# Reading a minibinder interface with an ArsR family regulator

The starting design is a helical, 64-residue minibinder that rests its first and third helices against an ArsR family transcriptional regulator.

Target sequence: MTEQERIHCELTAHMFKAMAHPLRVFLLTRLATRPWCVCELAAEAEVEKSVASKHLSLLKEAGLVDAMRIGTQIRYSLTVPCILDLASCAERCVLTNRKKSLGIDPGRDEPHDADDGSGVPVTGRPL

Starting design: SSPEMARLMRQLLELLERYLRTGMSDERMRREARRIGEGYPDPRLQAFAVMFAAAFLAAVAENQ

A model of the two together, with the target as the first chain:
């Protein structure tokens, strides 16, 4: 197994672990249709906003969703750099654009006191 | 990377939700994923569907 193949396998396994939860799969099915704000997703899932926000943060740390602040609202959208094109990811790991997703990795080592989302950042250098 | 891949991914995510919500067996979930992939003539999409289900089930088992 090459180093690039190992990195991609680890990232892929991390993504699937983040998906292995009923609420997180539900959120992903909604985000697959359009971007949603946290309040809309919480209402759809019939959970508190803080619960939805925590699980969305876990998905963001795994690289499955992106967040954008719009005024006082946070809007999430599905981001799927390697999931939708998994077969070609190994061939493209040598290319420069893979460095942005790997070298920065899904967010890592963020302190808990920044928001009430996930308390466990996924170590990564997305940057 | 194509409209077919996006549609396939939506179908697979919906299957995962049903699996988690309904207590569908692992074997049934694998079979459904294969059937979904077989709706696509591209054999790479067929293989992806099978791999996707297997990788998800492995992650579920590790989380337990």
């Amino acid at each position: 197994m090459t180093e690039q193949e190992r990195i991609h396998c680890e990232l892929t396994a991390h993504m699937f672990k983040a998906m292995a939860h009923p609420l997180r799969v539900f959120l992903l099915t909604r985000l697959a249709t359009r971007p949603w704000c946290v309040c809309e997703l919480a209402a759809e899932a019939e959970v508190e906003k803080s619960v939805a926000s925590k699980h969305l943060s876990l998905l963001k740390e795994a690289g499955l969703v992106d967040a954008m602040r719009i005024g006082t609202q946070i809007r999430y959208s599905l981001t799927v750099p390697c999931i939708l094109d998994l077969a070609s990811c190994a061939e493209r790991c040598v290319l420069t654009n893979r460095k942005k997703s790997l070298g920065i990795d899904p967010g890592r080592d963020e302190p808990h006191d920044a928001d009430d989302g996930s308390g466990v950042p996924v170590t990564g250098r997305p940057l | 990377s194509s409209p077919e891949m996006a549609r396939l991914m939506r179908q697979l995510l919906e299957l995962l939700e049903r699996y988690l919500r309904t207590g569908m067996s692992d074997e049934r979930m694998r079979r459904e994923a294969r059937r979904i992939g077989e709706g696509y003539p591209d054999p790479r999409l067929q293989a992806f569907a099978v791999m996707f289900a297997a990788a998800f089930l492995a992650a579920v088992a590790e989380n337990q």

Along binder helix 1, Met5 and Met9 meet the target's Leu84 and Ile83, while Leu13, Leu16 and Leu20 cover a helical patch formed by the target's Pro22, Val25, Leu28 and Thr29. On binder helix 3, Phe52, Ala55, Phe56 and Ala59 gather around target Phe16, and Glu62 forms a salt bridge with target Lys17.

All structures and binding effects here are computed estimates that experiments would need to confirm. Each mutant is built from and compared with the reference, the best design so far. Substitutions always refer to binder residues.

## Along both contact helices

What does Glu17→Ile/Phe48→His do to the starting design?

Prediction: The mutant scores below it. Binder Glu17 only grazes target Val25, Phe26 and Thr29, whereas binder Phe48 rests on target Leu86. A more polar histidine may suit that leucine poorly, but the mutant has no reliable modelled position, and the two effects cannot be separated.

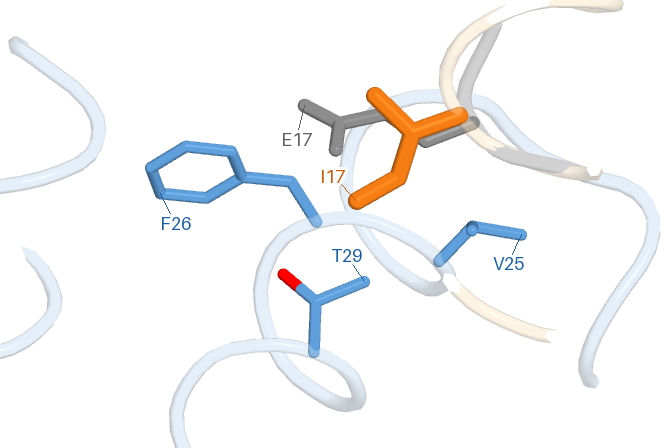
Glu17→Ile, with the old side chain in gray, the new one in orange, and target Val25, Phe26 and Thr29 in blue. Dashes in these pictures mark polar contacts in a single prediction; the text goes by what most predictions agree on, which may be fewer bonds.

How does Leu13→Asp/Phe52→Tyr fare?

Prediction: The pair is expected to impair binding. In the reference, binder Leu13 touches target Leu28 and Thr29, and binder Phe52 touches target Phe16 and Met19. The new arrangement is uncertain, but burying either a charge or a hydroxyl without a partner could be costly.

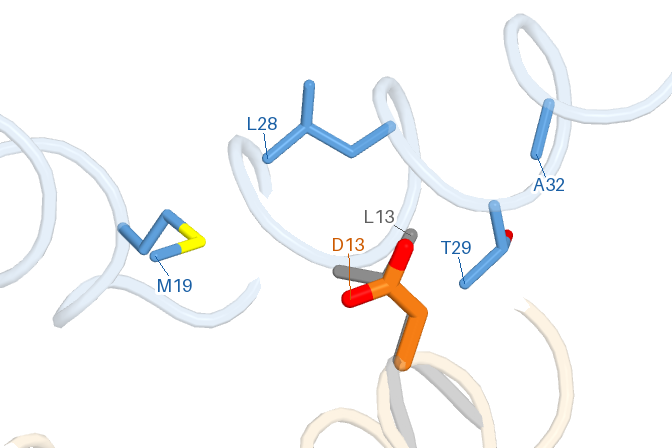
Leu13→Asp beside target Met19, Leu28, Thr29 and Ala32.

What follows from Ala59→Val?

Prediction: Valine destabilizes the modelled complex. The alanine sits against target Phe16 and Lys17. A branched side chain might crowd that spot or suit the helix less well, though no dependable placement shows which.

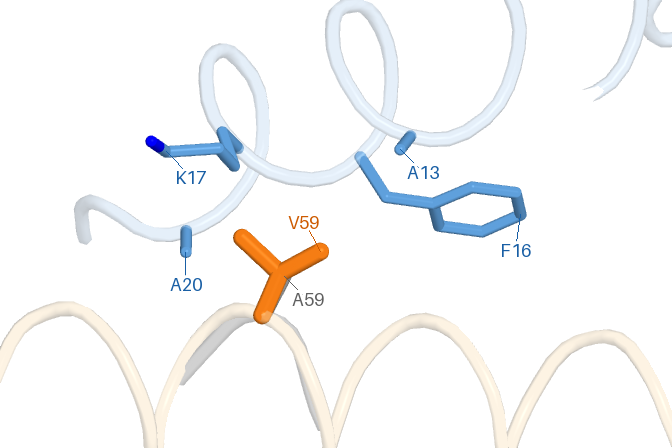
Ala59→Val near target Ala13, Phe16, Lys17 and Ala20.

Where does Leu16→Asn rank?

Prediction: It scores below the reference. The leucine makes a nonpolar contact with target Val25. The mutant's contacts are unresolved, but a polar amide is plausibly a poor partner for valine.

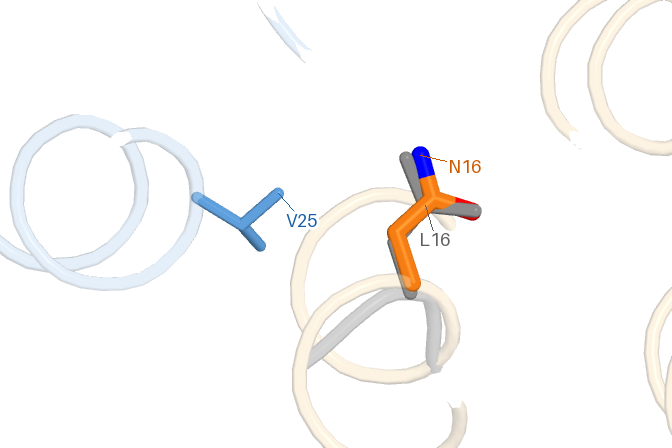
Leu16→Asn opposite target Val25.

What is the effect of Val60→Gly?

Prediction: Glycine is expected to impair binding. The valine only brushes target Ala20, so lost contact explains little, and the mutant cannot be placed with confidence. Glycine's flexibility may loosen binder helix 3.

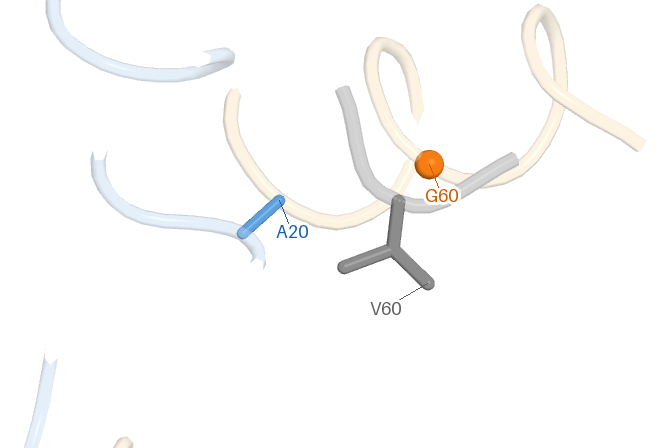
Val60→Gly next to target Ala20.

## The patch around target Pro22

How does the interface respond to Leu20→Lys?

Prediction: The substitution destabilizes the computed complex. The leucine lies across target Pro22 and Val25, neither of which can offset a charge. That mismatch is a likely cause, although where the lysine would sit remains unclear.

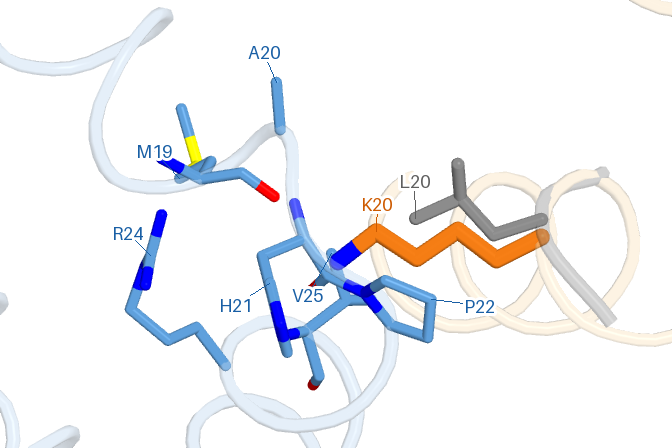
Leu20→Lys among target His21, Pro22, Arg24 and Val25.

How does it respond to Leu20→Phe?

Prediction: Phenylalanine is expected to improve binding greatly, and this mutant becomes the reference. The ring keeps the contacts with target Pro22 and Val25 and reaches the target's loop residues Ala20 and His21, suggesting that a broad, flat side chain covers the patch more fully.

Elsewhere, binder Val60 settles against target Ala20, whose backbone gains a hydrogen bond with binder Asn63. Target Lys17 loses its contact with binder Ala59 and its salt bridge with binder Glu62.

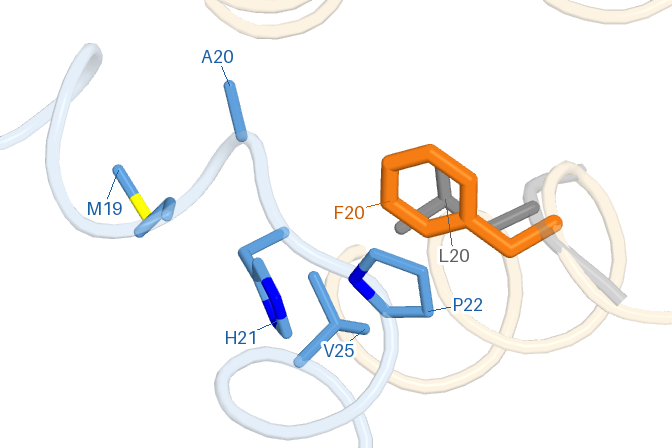
Leu20→Phe with target Ala20, His21, Pro22 and Val25.

## Around target Phe16 and Leu28

What happens with Leu13→Ser/Ala55→Trp?

Prediction: This mutant scores far below the new reference. Serine could leave target Leu28 uncovered, while tryptophan could be too bulky where alanine meets target Phe16. Without a trustworthy structure or separate mutants, neither can be singled out.

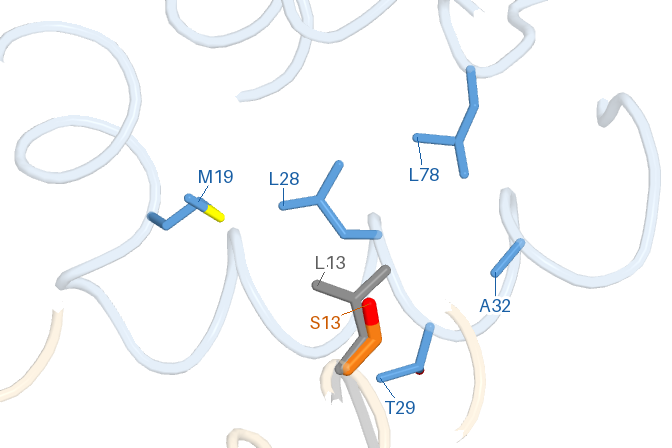
Leu13→Ser near target Met19, Leu28, Thr29 and Leu78.

What does Phe52→Ile change?

Prediction: It impairs modelled binding. The phenylalanine spans target Phe16 and Met19, but isoleucine holds only Phe16. The binder shifts, bringing its Phe56 against target Val25, which apparently does not make up for the missing ring.

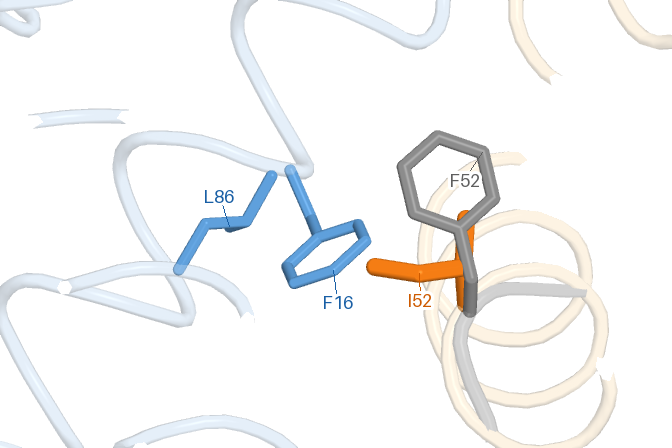
Phe52→Ile beside target Phe16 and Leu86.

How does Ala55→Leu compare with the reference?

Prediction: It scores above the reference and is carried forward. Leucine keeps the contact with target Phe16 and extends to target Ala90, while the salt bridge from binder Glu62 to target Lys17 returns. The longer nonpolar side chain probably fills space that alanine leaves open.

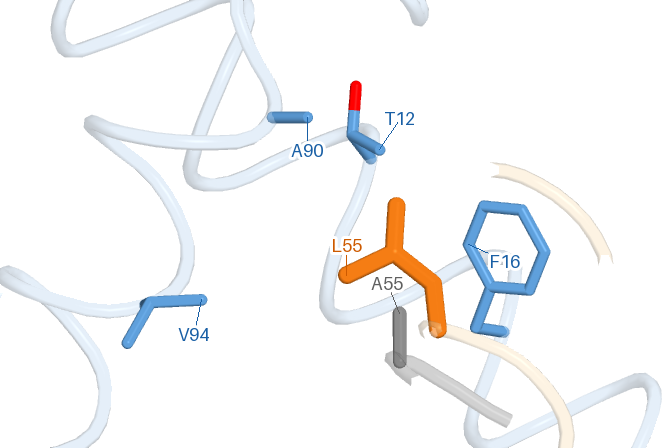
Ala55→Leu among target Thr12, Phe16, Ala90 and Val94.

## From target Ala20 to Ala32

What comes of Phe20→Ile/Val60→Ala?

Prediction: Together they strongly destabilize the modelled complex. Isoleucine retains target Pro22 and Val25 but gives up Ala20 and His21, and the new alanine hardly reaches target Ala20. Binder Phe56 and Ala59 pick up target Val25 and Lys17, respectively. Both substitutions retreat from the same target loop, so either or both may be responsible.

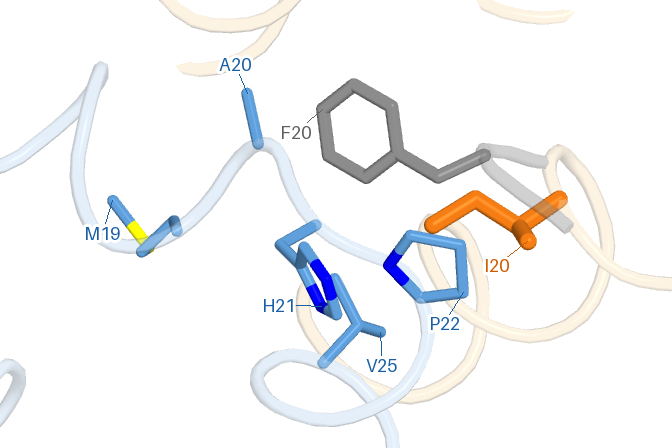
Phe20→Ile facing target Ala20, His21, Pro22 and Val25.

Where does Arg10→Tyr/Phe20→Leu land?

Prediction: It scores far below the reference. Tyrosine keeps arginine's contact with target Ala32 and adds Thr33, but leucine holds only target Val25. As the binder shifts, its Phe56 gains target Val25, its Leu16 loses that residue, and its Val60 leaves target Ala20. Losing the ring fits the earlier Leu20→Phe result, though tyrosine may contribute.

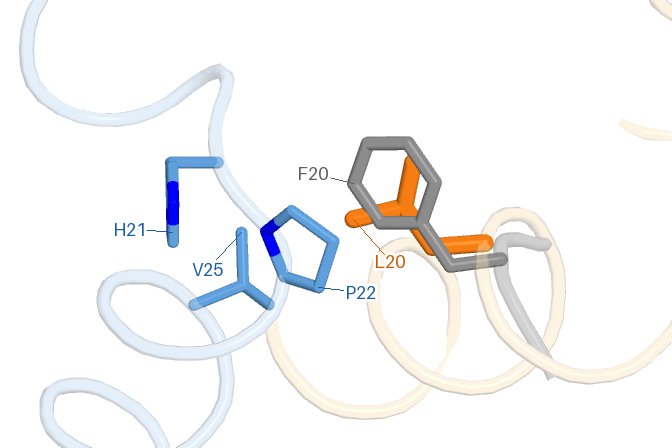
Phe20→Leu alongside target His21, Pro22 and Val25.

What does Ala6→Ser/Glu17→Asp do?

Prediction: The pair is expected to improve binding, and both substitutions join the reference. Binder position 6 makes no lasting target contact before or after. By this stage binder Glu17 lies against target Thr29, as does the aspartate that replaces it. Binder Arg10 gains a hydrogen bond to the backbone of target Ala32, so the benefit may be indirect and cannot be assigned to either substitution.

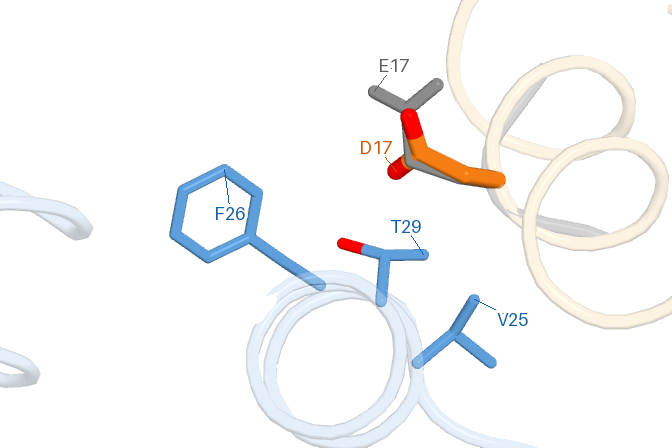
Glu17→Asp near target Val25, Phe26 and Thr29.

How does Phe20→Pro/Arg44→Leu turn out?

Prediction: The computed complex is greatly destabilized. Binder Arg44 has no persistent target partner, whereas binder Phe20 covers target Ala20, His21, Pro22 and Val25. Proline removes the ring and may distort helix 1, but no credible bound structure emerges, and the leucine could also matter.

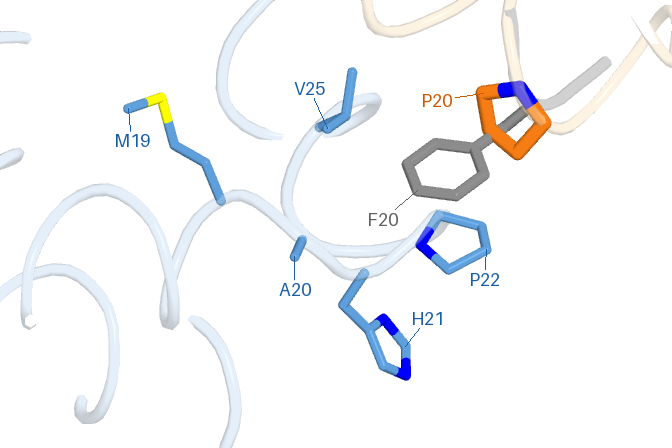
Phe20→Pro beside target Ala20, His21, Pro22 and Val25.

What is the outcome of Leu13→Tyr/Phe56→Ile?

Prediction: This combination severely impairs modelled binding. In the reference, binder Leu13 meets target Leu28, and binder Phe56 spans target Phe16, Met19 and Ala20. Tyrosine might overfill one site and isoleucine underfill the other, though the mutant's geometry is too uncertain to tell.

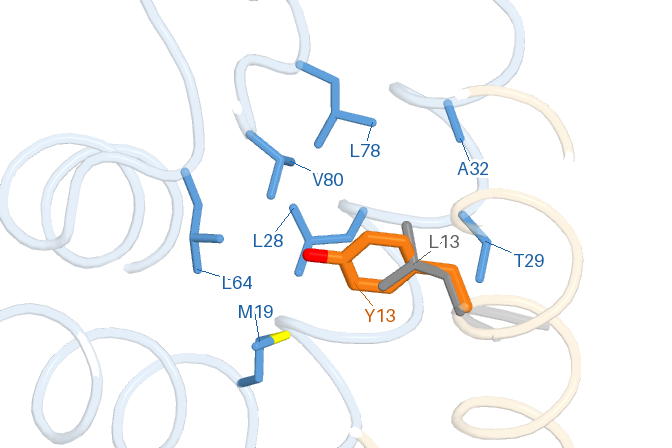
Leu13→Tyr among target Met19, Leu28, Leu64 and Leu78.

What happens with Asp17→Thr?

Prediction: Threonine scores far below the reference. The aspartate leans against target Thr29, and the new threonine forms a hydrogen bond with it, so the contacts do not explain the drop. Loss of negative charge, or branching close to the helix backbone, might be the cause.

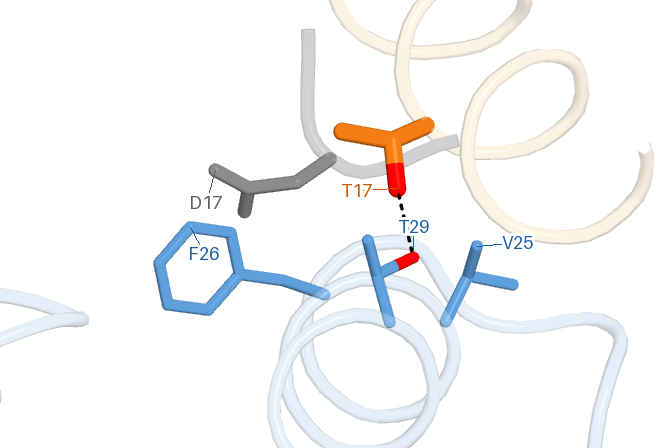
Asp17→Thr opposite target Val25, Phe26 and Thr29.

## The whole interface

The best design in the series carries Ala6→Ser/Glu17→Asp/Leu20→Phe/Ala55→Leu. It scores far above the starting design, and its interface is predicted with confidence.

Final design: SSPEMSRLMRQLLELLDRYFRTGMSDERMRREARRIGEGYPDPRLQAFAVMFAALFLAAVAENQ

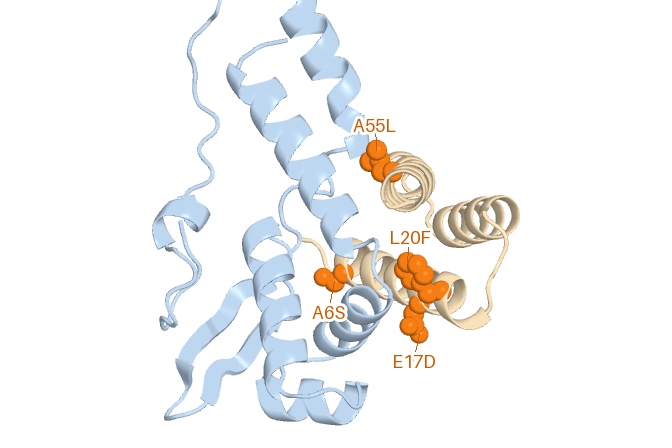
The final complex, with the target in pale blue, the binder in pale orange, and side chains that differ from the start as orange spheres.

The predictions favor a largely nonpolar face across binder helices 1 and 3. The clearest preference is phenylalanine at binder position 20, covering target Ala20, His21, Pro22 and Val25. Around target Phe16, they favor a ring at binder position 52, leucine over alanine at 55, and alanine over valine at 59. Binder Leu16 suits target Val25, and binder Val60 sits by target Ala20.

Binder Met5, Met9, Leu13, Phe48 and Phe56 complete the nonpolar face, while its Arg10 and Asn63 form hydrogen bonds to the target backbone, though none of these is varied alone. Beside target Thr29, aspartate is favored over threonine at binder position 17.

The predictions argue against putting charged or polar groups on the nonpolar patches, trading interface rings for smaller side chains, and placing glycine, or probably proline, in the contact helices.